Reading a nanobody interface on a DUF1642 protein

The target is a DUF1642 domain-containing protein from Enterococcus faecalis, and the sequence used here may be a single domain of it.

Target sequence: MMNTNEKEQLYYVDFINDGDVHKRLILDHENGKYNIVDWSDNLIGLVQEMFTEQEIKAIDERYWPFAVKLEEE

Starting binder, a 121-residue nanobody: QVQLQESGGGLVQAGGSLRLSCAASGRISSRYALGWFRQAPGTEREFVAAISWKNGNTYYADSVKGRFTISIDKAKNTVYLQMNSLKPEDTAVYYCAAGYAGRPIDDVDYWGQGTQVTVSS

This is the structural model for those sequences.
């Protein structure tokens, strides 16, 4: 029934934002573990760095204030 | 809105080669990966290969590593799949796909209509 092309808004979760990307949440899909890394560069097929609001809150609601909105280019 | 159109499918003998093309119409986010999935009758659609639009990093399913090569031509807004050493098991409808590189590999925003590849023994 959906007739909209809207995609759910995506976010990075960045715990430190001091000009370079520091301490970003990732999910490693091979082992199901979350890690906090200093930075990442679009690792196809290995890690997830973009999350929906629902995904972030399901991990930990305290992470939501650290969400950084993914802006469309 | 992105639209994806595949071409280059066909009938080829085992051991042969085929090159698929997927032309994208519209603007592709630099954060996107483009790639290919395939589906044989009676099976689930499976991932084949992907490439990041921004940095050209590639990722391949184990079943095609060493035989298939994915590449992009940004000027033509096109992604290619070079398929070498083809096997009858590669027979499938091949779909072009696009989605964010930072999302799960099967979280696809746009699909093409598919192109048939048939590999005869």
């Amino acid at each position: 029934m959906m007739n909209t092309n809207e995609k759910e808004q995506l976010y990075y979760v960045d715990f430190i934002n001091d000009g370079d990307v520091h301490k970003r949440l990732i999910l490693d899909h091979e082992n199901g573990k979350y890690n906090i890394v200093d930075w990442s560069d679009n690792l196809i097929g290995l890690v997830q760095e973009m999350f929906t609001e629902q995904e972030i809150k399901a991990i930990d609601e305290r992470y939501w204030p650290f969400a950084v909105k993914l802006e469309e280019e | 809105q992105v639209q994806l159109q595949e071409s280059g499918g066909g009938l080829v003998q085992a051991g042969g080669s085929l090159r698929l093309s997927c032309a994208a119409s519209g603007r592709i986010s630099s954060r996107y990966a483009l790639g290919w999935f395939r589906q044989a009758p009676g099976t689930e659609r499976e991932f084949v290969a992907a490439i990041s639009w921004k940095n050209g990093n590639t990722y391949y399913a184990d079943s095609v590593k060493g035989r298939f090569t994915i590449s992009i031509d940004k000027a033509k807004n096109t992604v290619y799949l070079q398929m070498n050493s083809l096997k009858p098991e590669d027979t499938a409808v091949y779909y072009c796909a696009a989605g964010y590189a930072g999302r799960p590999i099967d979280d696809v925003d746009y699909w093409g209509q598919g192109t048939q590849v048939t590999v005869s023994s």

The site is built mostly from loops. It includes the target's stretch from Ile44 to Thr52, the nonpolar Leu10 and Leu70, and acidic residues such as Asp41, Glu55, Glu72 and Glu73. The nanobody faces it with three variable loops, CDR1, CDR2 and CDR3. Numbering runs sequentially along each chain and follows no antibody scheme.

All structures and binding effects here are computed with a model, not measured. Each candidate is made from the working design, the best one so far, and compared with it.

Carrying Ala101 to Val and Gly102 to Glu, the first candidate is predicted to bind far worse than the starting design, which stays in place. Originally, Ala101 in CDR3 just grazes the target, while Gly102 forms backbone hydrogen bonds with target Glu49 and Met50. The mutant has no reliable pose. Backbone pairing brings two chains close, so added bulk may not fit, and a new carboxylate may be repelled by Glu49. Either mutation could be responsible.

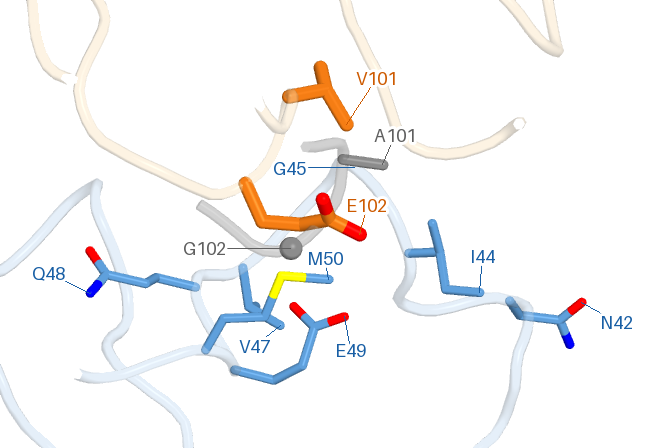
Ala101 to Val and Gly102 to Glu near target Val47, Glu49 and Met50, with old side chains gray, new ones orange and target residues blue. Throughout, dashed lines are the polar contacts of just the one model drawn; the discussion ignores those that don't recur across predictions.

Once Arg103 to Glu is introduced, the binder is expected to hold the target far more loosely, so the mutation is dropped. Arg103 in CDR3 does three jobs: it packs against target Leu10 and Met50, hydrogen bonds to the Met50 backbone and forms a salt bridge with Glu55. With glutamate, the model cannot place the binder confidently. A shorter, negative side chain is presumably a poor substitute in all three roles.

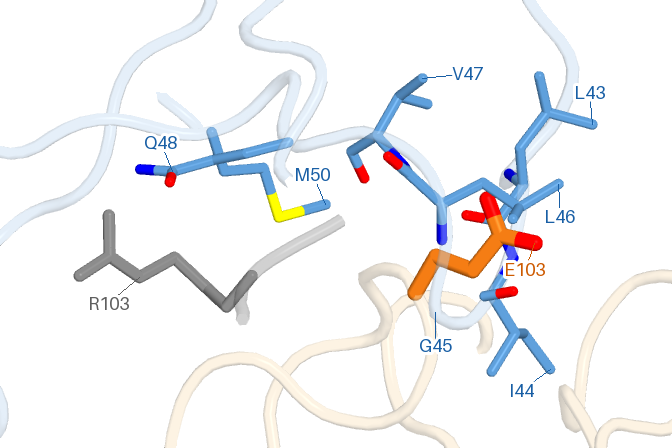
Arg103 to Glu, laid onto the earlier pose, with target Ile44, Gln48 and Met50.

The next change is Asn57 to Leu with Arg103 to Val, and the predicted verdict is strongly destabilizing for binding. Asn57 in CDR2 only brushes target Asn42 and Ile44, so the arginine is the likelier loss. Valine is nonpolar but short, with nothing to offer Glu55. No dependable pose emerges, and the pair is discarded.

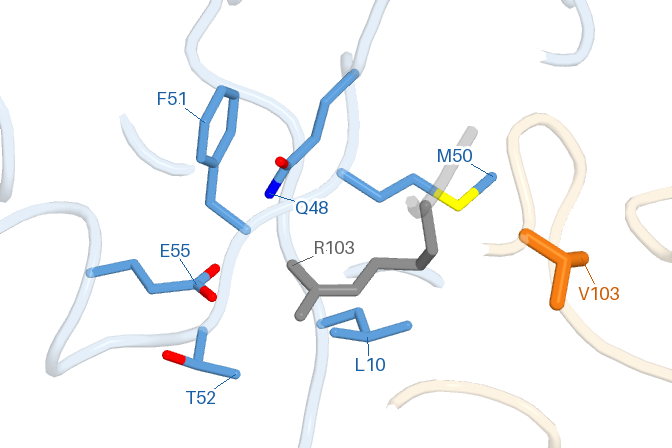
Arg103 to Val, laid onto the earlier pose, with target Leu10, Met50 and Glu55.

With Ser29 to Pro and Arg103 to Lys, the binder is predicted to bind far worse, and neither is kept. Ser29 in CDR1 had only a glancing contact with target Glu73. Lysine preserves the charge at 103, yet the pose is again uncertain. Arginine's flat guanidinium group may be needed to make several contacts at once, although proline could also be distorting CDR1.

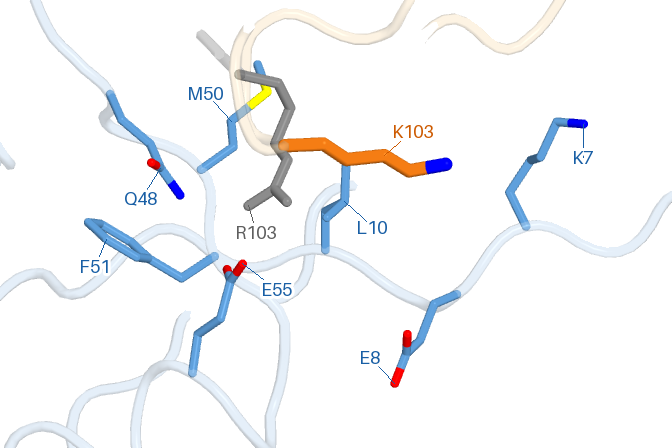
Arg103 to Lys, laid onto the earlier pose, with target Leu10, Met50 and Glu55.

Once Ser52 to Pro and Tyr59 to Phe are made, predicted binding is about as before, and the working design stands. These CDR2 positions give up their steady packing on target Ile44 and Gly45, respectively, and the binder's Arg31 loses a hydrogen bond to target Tyr12. These contacts therefore seem dispensable here.

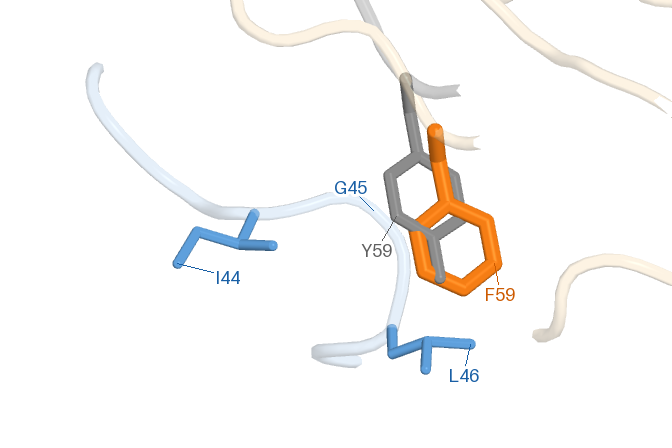
Tyr59 to Phe beside target Ile44, Gly45 and Leu46.

Another candidate combines Arg31 to Asp, Ser52 to Arg and Arg103 to Tyr; the model finds it strongly destabilizing, and it is set aside. Arg31 in CDR1 had packed on target Met50 and Leu70 and hydrogen bonded to Tyr12 and the Glu71 backbone. Aspartate brings negative charge toward an acidic surface, and arginine adds bulk beside target Ile44. No convincing pose remains, but replacing Arg103 could explain that by itself.

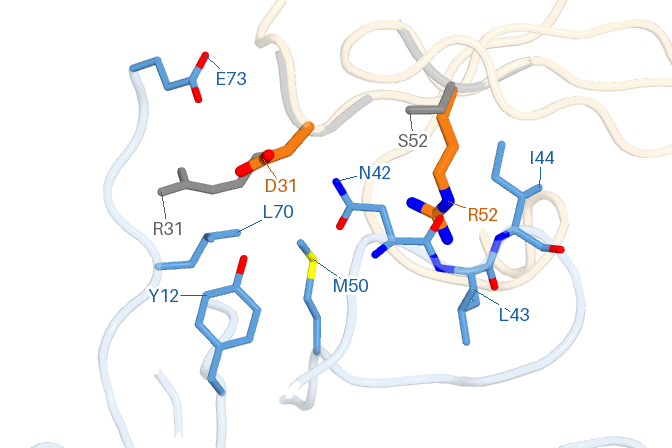
Arg31 to Asp and Ser52 to Arg, laid onto the earlier pose, with target Tyr12, Ile44, Met50 and Leu70.

Carrying Tyr110 to Glu, the binder is predicted to bind better, and this becomes the working design. Neither residue at this CDR3 position touches the target steadily, so the contacts do not explain the gain. An effect on loop shape or a longer-range attraction to target Lys7 is conceivable.

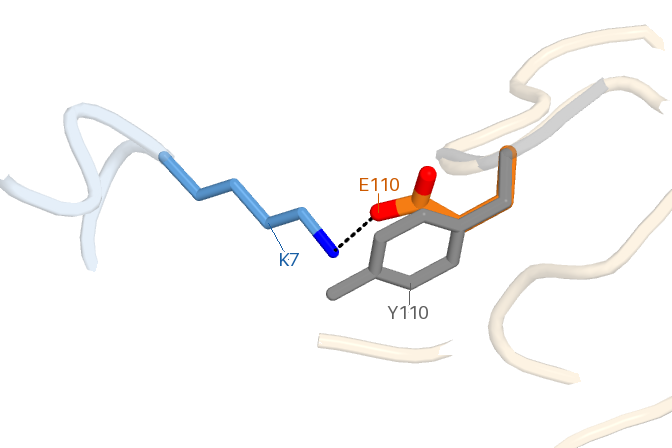
Tyr110 to Glu with target Lys7.

Once Arg31 to Asp, Pro104 to Gly and Ile105 to Ser are introduced, the modelled binding is far looser, and all three are dropped. Besides removing the CDR1 arginine, they replace two CDR3 residues that rest on the target, Pro104 on Gln48 and Ile105 on Gly45. The model finds no trustworthy pose. Charge reversal, a floppier loop and lost nonpolar surface could all contribute.

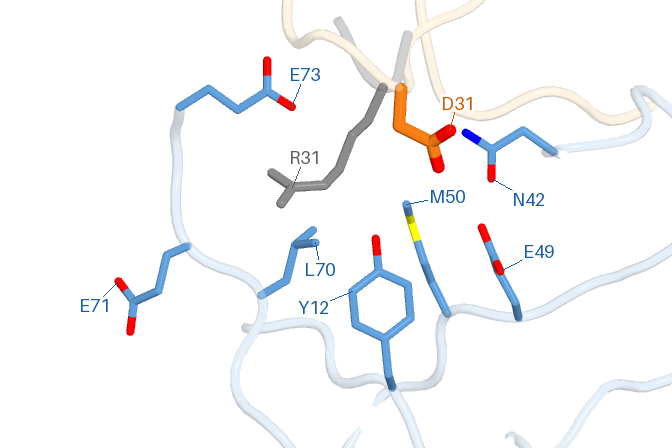
Arg31 to Asp, laid onto the earlier pose, with target Tyr12, Glu49, Met50 and Glu73.

For Ser29 to Lys with Asn57 to Ser, the prediction is stabilizing, and both join the working design. Position 29, which by now had no steady contact, gains a salt bridge to target Glu72, while position 57 remains at the fringe near Ile44. The binder's Arg31 trades its hydrogen bond to the Glu71 backbone for one from its own backbone to Glu73. Positive charge beside the target's acidic tail is a plausible benefit, though the lysine is not tested alone.

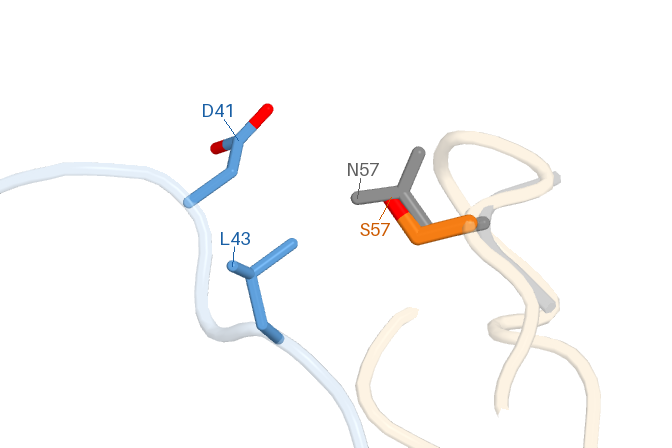
Asn57 to Ser near target Asp41 and Leu43.

Carrying Arg31 to Trp and Ser57 to Ile, the binder is expected to bind far worse, so the working design is unchanged. Tryptophan packs on target Asn42 and Met50 but lacks arginine's hydrogen bond to Tyr12, packing on Leu70, and salt bridge and backbone bond to Glu73. Ile57 settles against target Leu43, and the binder's Tyr100 gains a hydrogen bond to Glu72. The new contacts apparently cannot replace those of the arginine, though Ile57 may share the blame.

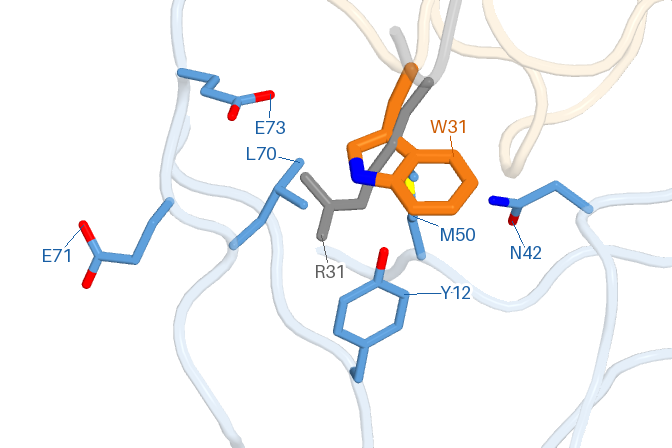
Arg31 to Trp among target Tyr12, Asn42, Met50 and Glu73.

Once Tyr59 to Phe is made by itself, the binder is predicted to bind much as before, and tyrosine stays for now. Both rings lie against target Ile44, Gly45 and Leu46. The ring seems to supply the contact, with little help from the hydroxyl.

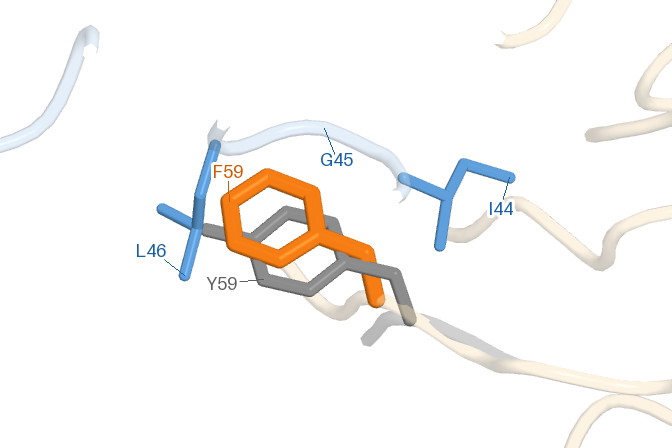
Tyr59 to Phe against target Ile44, Gly45 and Leu46.

The change of Tyr100 to Trp with Arg103 to Trp is computed to be strongly destabilizing and is not kept. Both CDR3 residues had packed on target Leu10 and Met50, with Tyr100 also reaching Leu70. Two larger rings may crowd this patch, and neither can form a salt bridge to Glu55. With no reliable pose and Arg103 gone, we learn little about position 100 alone.

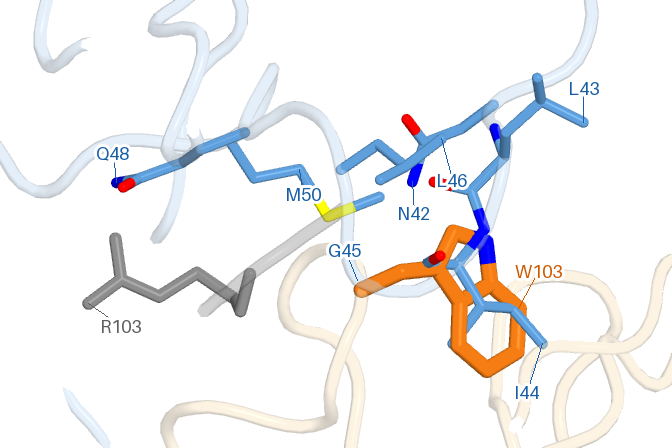
Arg103 to Trp, laid onto the earlier pose, with target Ile44, Gln48 and Met50.

With Lys29 to Ser and Asp109 to Tyr, the binder is predicted to bind worse, and the pair is dropped. Two salt bridges disappear: Lys29 to target Glu72, and Asp109 in CDR3 to target Lys7. Tyrosine still packs on Lys7 but cannot match its charge. The binder's Arg31 also swaps its Glu73 backbone bond for the earlier one to Glu71, and Ser52 leaves Ile44, so the cost may be shared.

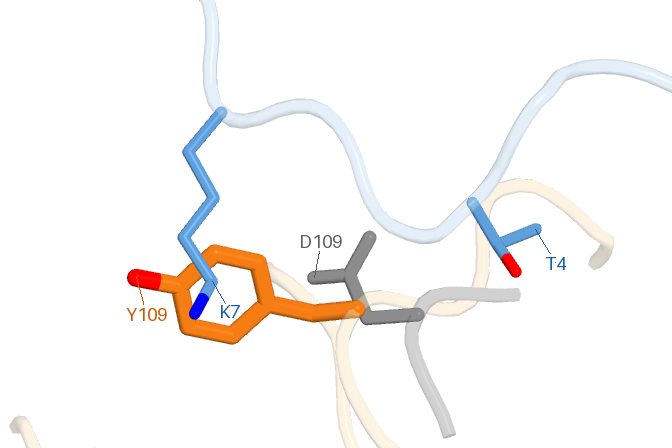
Asp109 to Tyr near target Thr4 and Lys7.

Once Pro104 to Asn is introduced, the expected binding is far looser, so proline stays. Its ring packs on target His29 and Gln48, whereas the asparagine variant cannot be placed with confidence. Proline restricts the backbone and may hold neighboring Gly102 and Arg103 in position. That reading also fits the earlier candidate with glycine here.

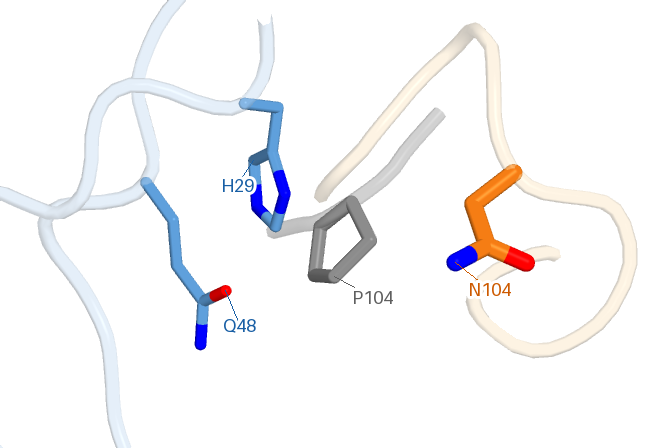
Pro104 to Asn, laid onto the earlier pose, with target His29 and Gln48.

Next come Ala33 to Leu, Ser57 to Asn and Tyr59 to Phe. The predicted effect is stabilizing, and this becomes the working design. Positions 33 in CDR1 and 52 and 59 in CDR2 all stop packing on target Ile44, though Phe59 keeps Gly45 and Leu46. The restored Asn57 makes only light contact, and Arg31 loses its backbone bond to Glu73. The binder's Asn55 gains a hydrogen bond to the target's Asp41 backbone. Leu33 has no steady target contact, so the loops may have resettled, but no single mutation can be credited.

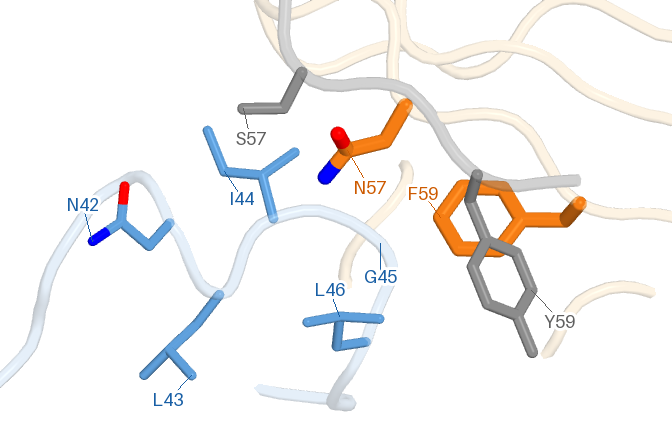
Tyr59 to Phe and Ser57 to Asn along target Asn42 to Leu46.

Carrying Val108 to Tyr, the binder is predicted to bind worse, and valine is retained. Neither side chain has a steady target contact, leaving the loss unexplained at the interface. The larger ring might disturb how CDR3 folds.

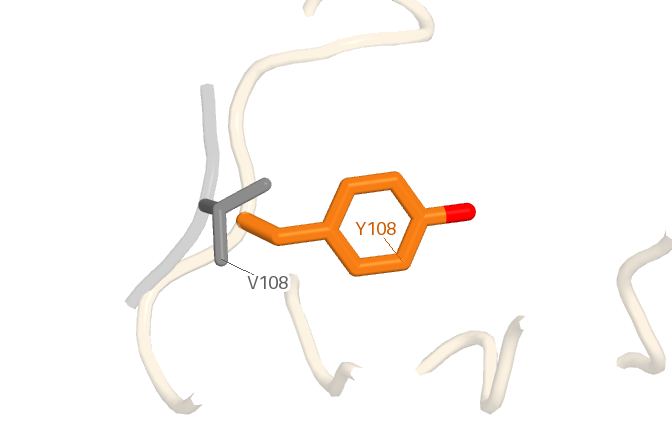
Val108 to Tyr, with no target residue close enough to be drawn.

Once Asn57 to Thr and Asp109 to Tyr are made, the modelled binding is looser, and both are discarded. Thr57 lacks asparagine's light touch on target Asn42 and Ile44. The binder also loses the Asn55 bond to Asp41 and the Phe59 packing on Leu46, while its Arg27 gains contact with Glu73. Tyr109 packs on target Lys7, as aspartate did. Both candidates with Tyr109 fall back, hinting that an acid suits this position, though neither isolates it.

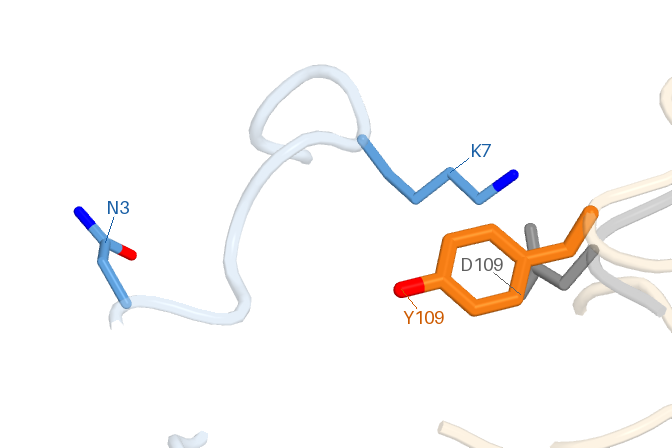
Asp109 to Tyr near target Asn3 and Lys7.

For Tyr100 to Arg, Ala101 to Val and Asp109 to Gly, the computed verdict is strongly destabilizing, and the working design stands. These mutations remove the ring covering target Leu10, Met50 and Leu70, add a branched side chain near Ile44 and Val47, and delete the side chain facing Lys7. No confident placement results, and any of the three could be the cause.

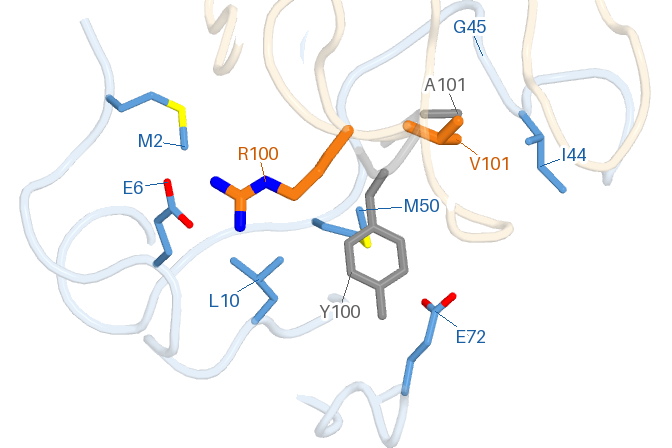
Tyr100 to Arg and Ala101 to Val with target Leu10, Ile44 and Met50.

The best design overall is thus the one reached with Ala33 to Leu, Ser57 to Asn and Tyr59 to Phe. It differs from the start by Ser29 to Lys, Ala33 to Leu, Tyr59 to Phe and Tyr110 to Glu. It is predicted to bind far better than the start, with a confidently modelled interface.

Final sequence: QVQLQESGGGLVQAGGSLRLSCAASGRIKSRYLLGWFRQAPGTEREFVAAISWKNGNTFYADSVKGRFTISIDKAKNTVYLQMNSLKPEDTAVYYCAAGYAGRPIDDVDEWGQGTQVTVSS

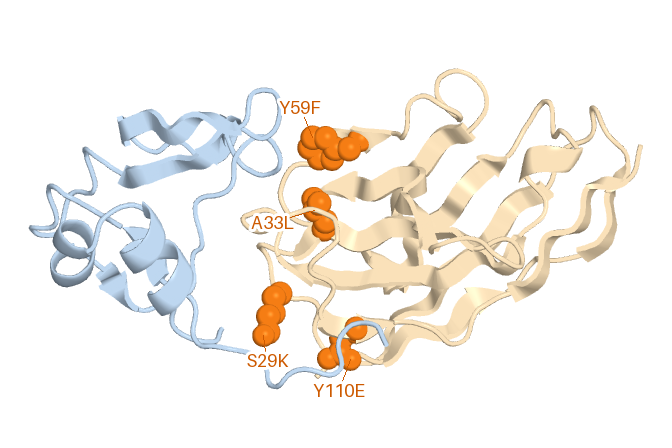
The final complex, with the target pale blue, the binder pale orange and side chains that differ from the start as orange spheres.

For this target, the predictions favor a CDR3 core built around target Met50. Tyr100 supplies a ring for the nonpolar patch, Gly102 pairs with the target backbone, Arg103 combines packing with a salt bridge to Glu55, and Pro104 rests on Gln48. The evidence is firmest for Arg103 and Pro104, where single replacements are very costly. Small residues at 101 and 102 look safest, though those positions only change alongside others.

Around that core, the predictions favor positive side chains facing the target's acids. In the final model, the binder's Arg31 forms salt bridges with Asp41 and Glu49, Lys54 pairs with Asp41, and Lys29 packs on Glu73, to which Ser30 hydrogen bonds. Several of these partners shift between models, so the charge pattern is more credible than any one pairing. Aspartate appears preferable at 109, facing target Lys7, glutamate beats tyrosine at 110, and either tyrosine or phenylalanine serves at 59.

The changes to avoid, on these predictions, are replacing Arg103 or Pro104, putting tyrosine at 108 and, less certainly, giving up Arg31 or crowding positions 100 to 102.